The binder covers a surface of the target, a DUF3887 domain-containing protein from Flavobacteriaceae, formed by a helix and a neighbouring stretch of strand. The helix carries both charged and aliphatic side chains, while the strand is largely hydrophobic. All structures and binding outcomes described here are computational predictions, not measurements.

Target sequence: MNKIRLTFLILITCFFSFGQTKNYSEKEILENQRKTTVKIIVALQKNNDESILQYFDNINNDIHKKLKSCVAEIEKFKNSTMFSDVIVFDEGYNIFRCRYSDKTRARFQIDLYFHTENPNSKVVQIKTKTDQILKKEYKERMNSTEIPPAPPKPDGK

Starting design, an 89-residue minibinder: MEEERPNLSVFIRQNEDGSYTVAVALRNVPEDVVEDFKDRIEDLAEEQAEDPQEAELAPGLSYAGRFSNLEDVLDFIAEAEDELEELLE

Each candidate is built on the working design, the best obtained so far, and compared with it. Residues belong to the binder unless identified as the target's.

## Isoleucine 77

Per the model, binding after I77->V moves downward. In the second helix, I77 rests against the target's R34. Valine is one carbon shorter and may fill that space less well, but the candidate has no reliable bound structure to inspect. I77 stays.

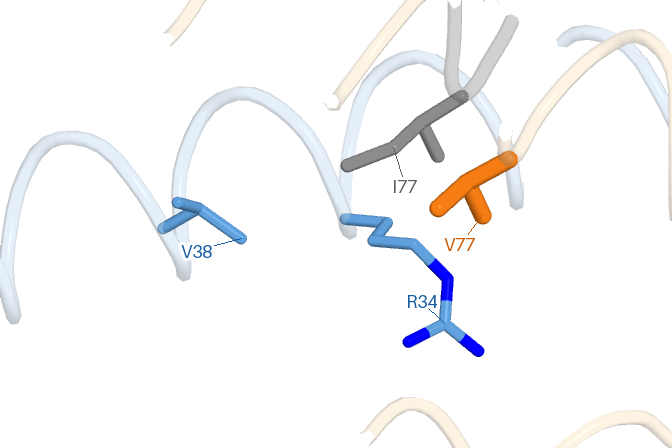
I77->V beside the target's R34 and V38, with the old side chain gray, the new one orange and target residues blue. Each close-up shows one of several predicted models, with close polar atoms joined by dashes; the description keeps to bonds found in a majority of the models.

## Asparagine 7

The N7->Q substitution is predicted to help binding greatly. On the first strand, N7 lies against the target's F89, whereas Q7 packs against the target's I87 and hydrogen-bonds to its backbone. The extra methylene plausibly brings the amide within reach of that partner. Y20 also gains a hydrogen bond to the target's K46. This candidate becomes the working design.

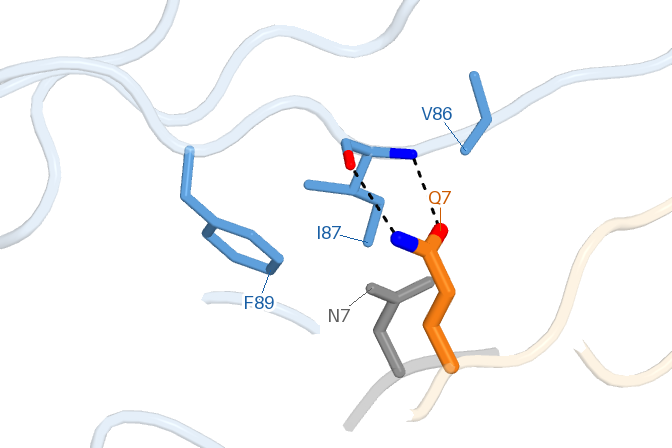
N7->Q with the target's V86, I87 and F89.

## Positions 11, 56 and 74

Modelled with the target, F11->G/E56->K/L74->E appears to be a weaker binder. Glycine gives up F11's packing on the target's S84, and loop position 56 makes no lasting contact either way. L74, in the second helix, covers the target's K35, V38 and K39; glutamate retains only K39, adding a salt bridge. Lost nonpolar contact may outweigh that pairing, though the effects cannot be separated. None is kept.

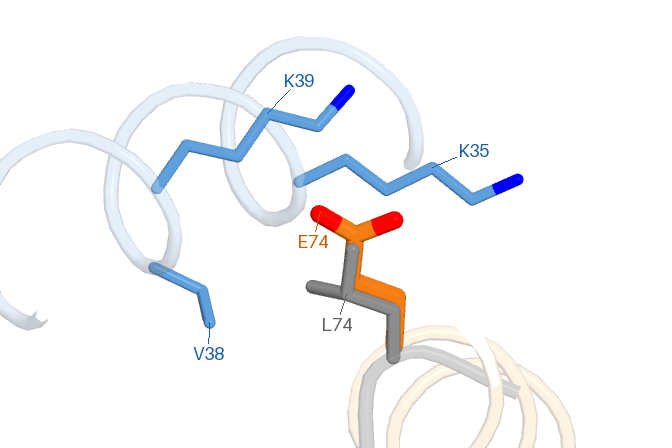
L74->E with the target's K35, V38 and K39.

## Glutamate 85

Predicted binding rises after E85->D. Both acids, near the end of the second helix, pack against the target's K27 and form a salt bridge with it, so the contacts do not explain the gain. D85 enters the working design.

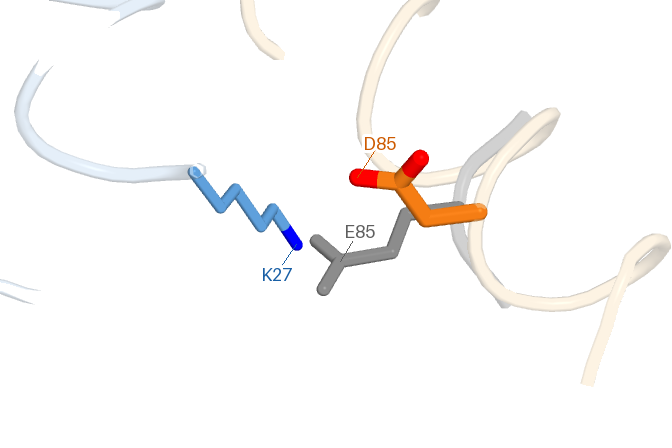
E85->D with the target's K27.

## Leucine 70

The L70->I substitution hurts computed binding. From the second helix, leucine reaches the target's K39 and V42, but isoleucine meets only V42. Branching nearer the backbone probably fits this patch less well, and L70 is retained.

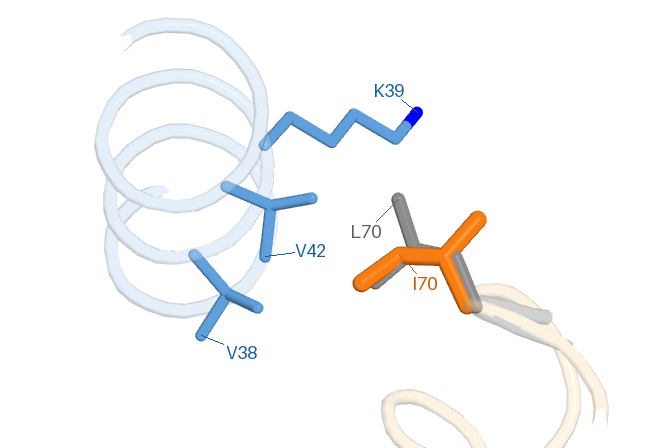
L70->I with the target's V38, K39 and V42.

## Alanine 78

The modelled A78->S variant seems no different as a binder. This helical alanine only grazes the target's E31, and serine brushes both E31 and K35, apparently too lightly to matter. Although E3 gains a backbone hydrogen bond with the target's F89, the working design is unchanged.

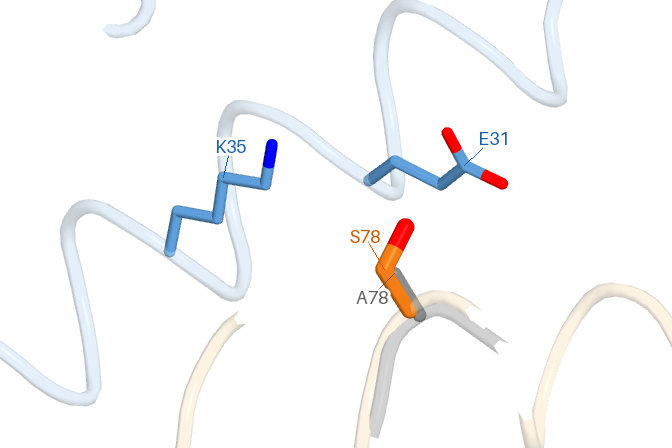
A78->S with the target's E31 and K35.

## Glutamate 3

In the model, E3->H moves binding neither up nor down. In the N-terminal loop, glutamate skims the target's F89, while histidine settles against its V88. A contact from a potentially flexible terminus may be worth little, and E3 stays.

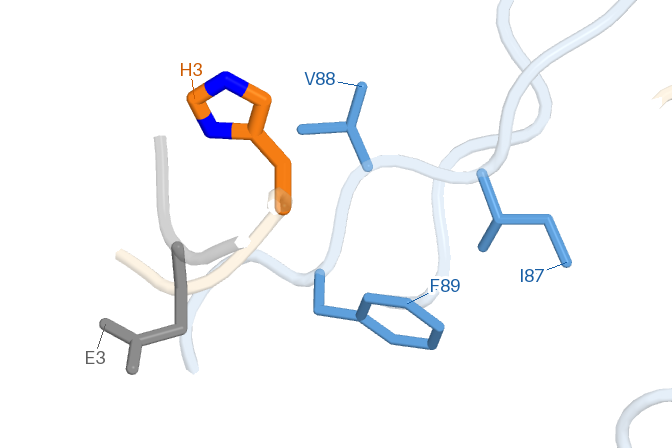
E3->H with the target's I87, V88 and F89.

## Glutamine 14

The Q14->E substitution is predicted to be neutral for binding. Q14, on the first strand, lies against the target's K46, and glutamate adds a salt bridge to that packing. Exposed ion pairs often barely repay the cost of displacing water, which may apply here. The substitution is not adopted.

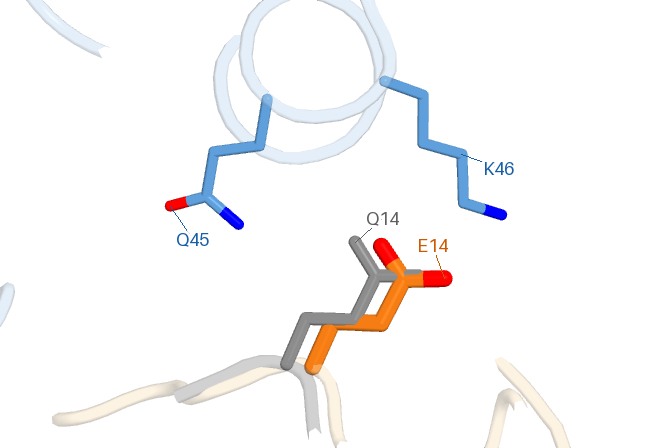
Q14->E with the target's Q45 and K46.

## Positions 3, 5 and 10

In the modelled complex, E3->Q/R5->I/V10->I is seemingly a much weaker binder. Beforehand, E3 is peripheral, but R5 forms a salt bridge with the target's E26 and packs on its F89. V10 rests on the target's R34 and makes backbone hydrogen bonds with its D85. Removing the charge or crowding the strand could each be costly, but no dependable pose emerges to distinguish them. All are discarded.

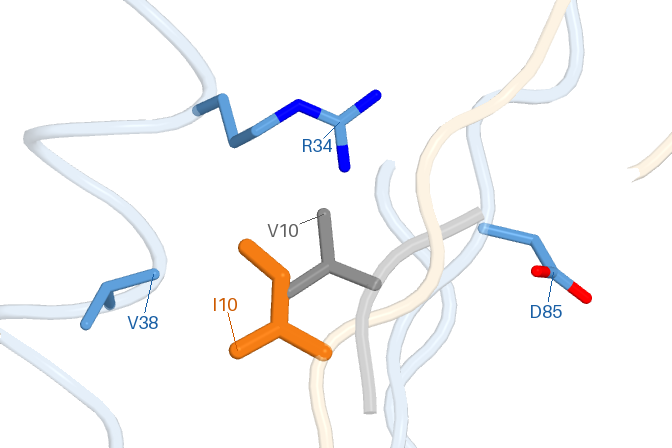
V10->I with the target's R34, V38 and D85.

## Positions 9, 74 and 78

Computed binding falls steeply after S9->K/L74->I/A78->F. Lysine trades S9's hydrogen bond to the backbone of the target's D85 for packing on its S84 and V86. I74 keeps the target's K35 but loses V38 and K39, while F78 presses on its E31. V10 also loses its contact with the target's R34 and a hydrogen bond to its D85. This suggests disruption of both strand and helix, with no single cause isolated, and the candidate is dropped.

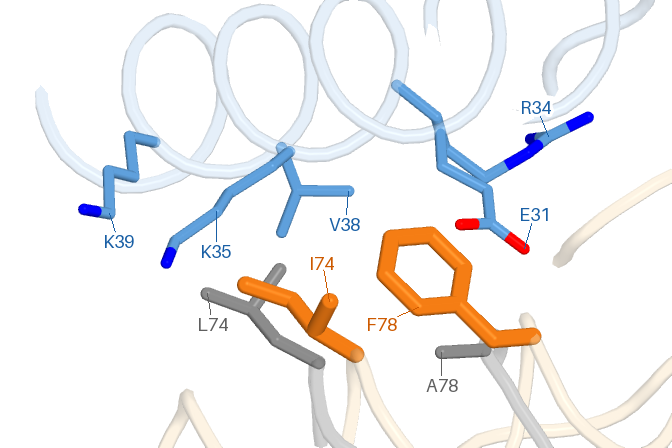
L74->I and A78->F with the target's E31, R34, K35, V38 and K39.

## Positions 14, 30 and 78

Together, Q14->L/P30->S/A78->S are predicted to help binding. Leucine, like glutamine, packs on the target's K46 and may suit the aliphatic part of that lysine. Loop position 30 remains without steady contact, S78 again brushes the target's E31 and K35, and L57 gains packing on its M82. A78->S was neutral alone, but neither of the other substitutions is isolated. All three are carried forward.

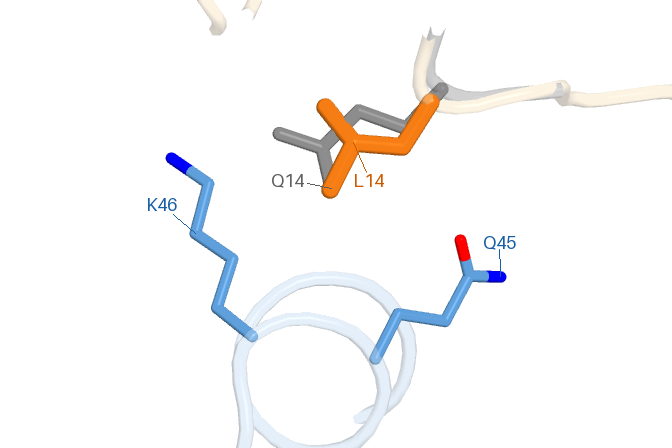
Q14->L with the target's Q45 and K46.

## Leucine 14

The L14->R variant is modelled as a far weaker binder. Arginine still packs against the target's K46, but brings a second positive charge close to it. Repulsion is the likely cause, since glutamine, glutamate and leucine are all tolerated here. L14 remains.

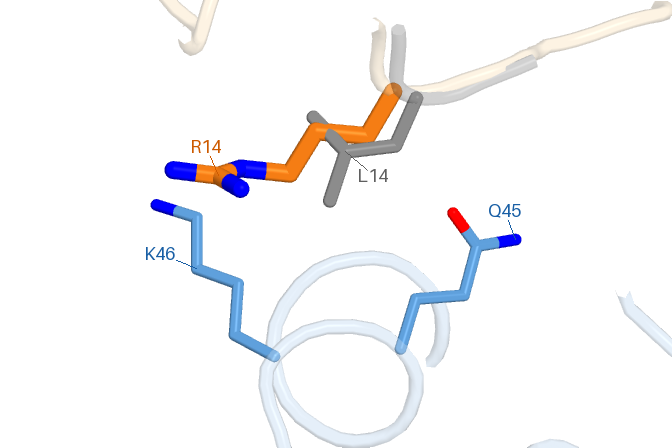
L14->R with the target's Q45 and K46.

## Aspartate 85

Predicted binding holds level after D85->S. Serine keeps the packing on the target's K27 without the salt bridge, while E2 forms a salt bridge with the target's R97 and approaches its similarly charged D90. The original ion pair is therefore either dispensable or compensated. The working design keeps D85.

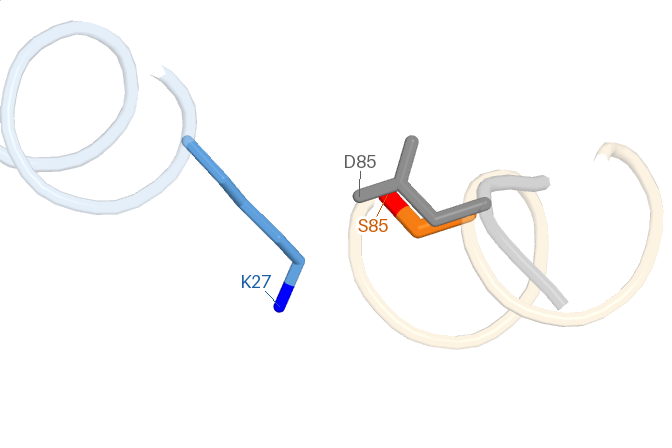
D85->S with the target's K27.

## Arginine 5

The R5->I substitution is expected to hurt binding. Isoleucine preserves this loop position's contact with the target's F89 but cannot pair with its E26, suggesting that the charge matters. It may account for part of the larger loss in the earlier combination containing it. R5 is retained.

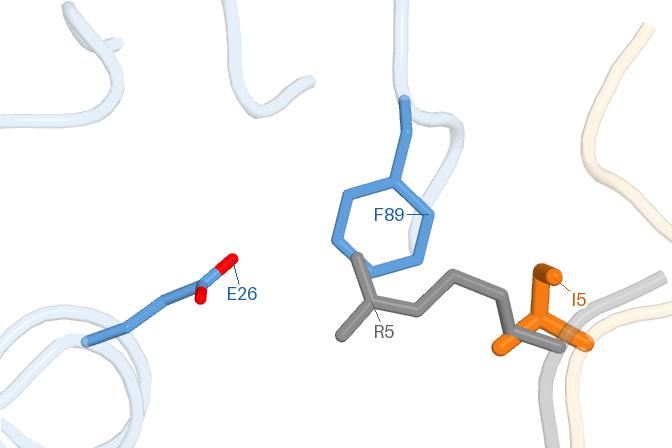
R5->I with the target's E26 and F89.

## Proline 59

Modelled in complex, P59->E appears to bind about as well as the working design. Neither residue at this loop position holds a steady target contact. Elsewhere, L14 gains the target's Q45, while I12 loses backbone pairing with its F83 and L57 leaves its M82. These shifts have no evident net effect, and P59 stays.

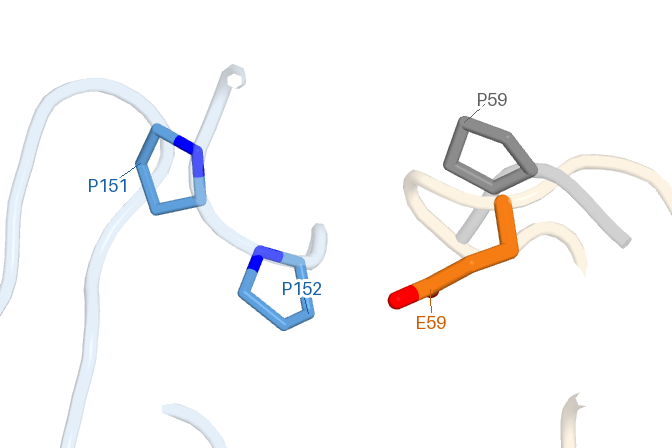
P59->E with the target's P151 and P152.

## Positions 9, 31 and 77

According to the model, binding drops sharply after S9->R/E31->Y/I77->W. Arginine forfeits S9's hydrogen bond to the target strand, and position 31, in the first helix, stays clear of the interface. Tryptophan extends beyond the target's R34 to its V38 and D85, and S78 gains a hydrogen bond to its E31. However, L8 and V10 lose their contacts with the target's R34, and V10 its backbone pairing with the target's D85. The bulky ring may wedge the strands apart, although R9 could also contribute. None is kept.

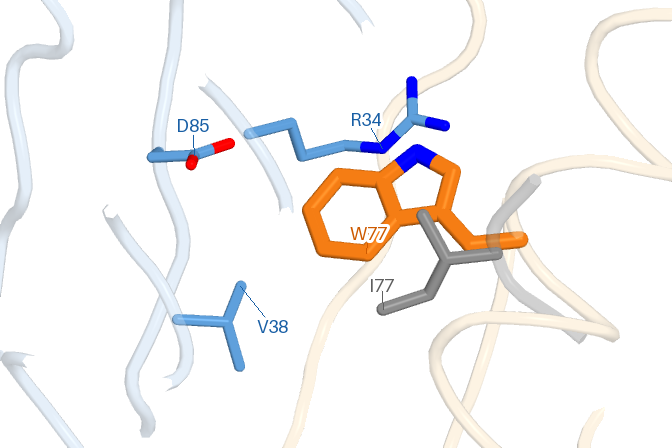
I77->W with the target's R34, V38 and D85.

## Positions 1, 11 and 85

The M1->L/F11->L/D85->W combination is neutral for predicted binding. L1 gains a backbone hydrogen bond to the target's D90, while L11 has only glancing contact where F11 packed on the target's M82 and S84. W85 replaces the salt bridge to the target's K27 with packing across its E26 and K27. Gains and losses may cancel, and the working design stands.

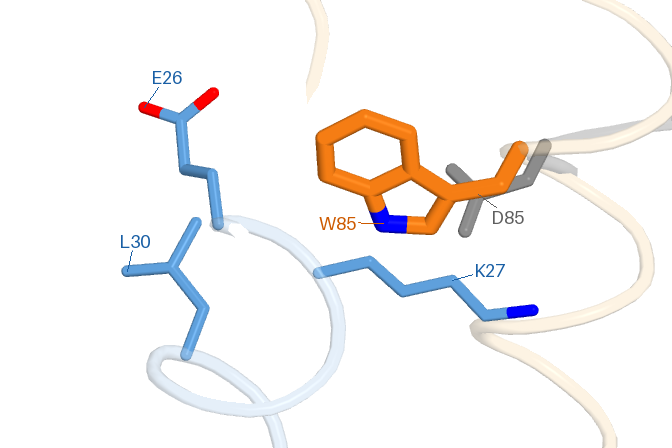
D85->W with the target's E26, K27 and L30.

## Positions 20, 31 and 74

The Y20->R/E31->Q/L74->A variant is seemingly a much weaker binder in the model. Y20, on the second strand, had packed on the target's V42 and hydrogen-bonded to its K46, while E31 had no stable contact. Arginine would put positive charge near that lysine, and alanine would remove most of L74's reach across the target helix. Without a trustworthy pose, both explanations remain conjecture. The candidate is not retained.

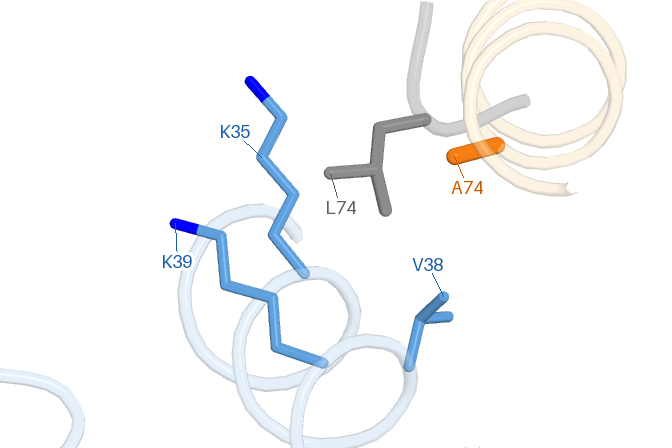
L74->A with the target's K35, V38 and K39.

## The resulting design

The best design carries N7->Q/Q14->L/P30->S/A78->S/E85->D. It is predicted to bind far better than the starting design, with a confidently modelled interface.

Final sequence: MEEERPQLSVFIRLNEDGSYTVAVALRNVSEDVVEDFKDRIEDLAEEQAEDPQEAELAPGLSYAGRFSNLEDVLDFISEAEDELDELLE

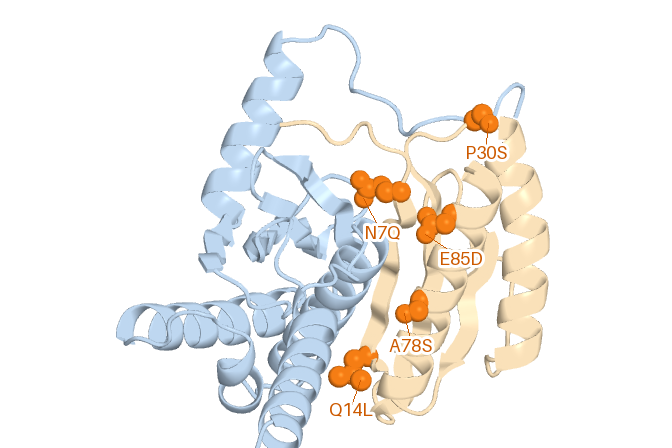
The final complex, with the target pale blue, the binder pale orange and side chains that differ from the start as orange spheres.

The predictions favor a first strand that pairs with the target's F83 and D85 through I12 and V10, supported by small, polar S9 and by a glutamine at position 7 that reaches the backbone of the target's I87. Against the target helix, they favor the existing aliphatic shapes: leucine at 70, isoleucine at 77 and, on evidence from combinations only, leucine at 74. Arginine at 5 suits the target's E26, while L14 and Y20 flank its K46. Aspartate is preferred to glutamate at 85, although serine does about as well, and positions 3 and 59 tolerate the substitutions tried.

The predictions argue against positive charge beside the target's K46, against shortening or reshaping the aliphatic residues at 70 and 77 and, more tentatively, against bulky residues that disturb the paired strands.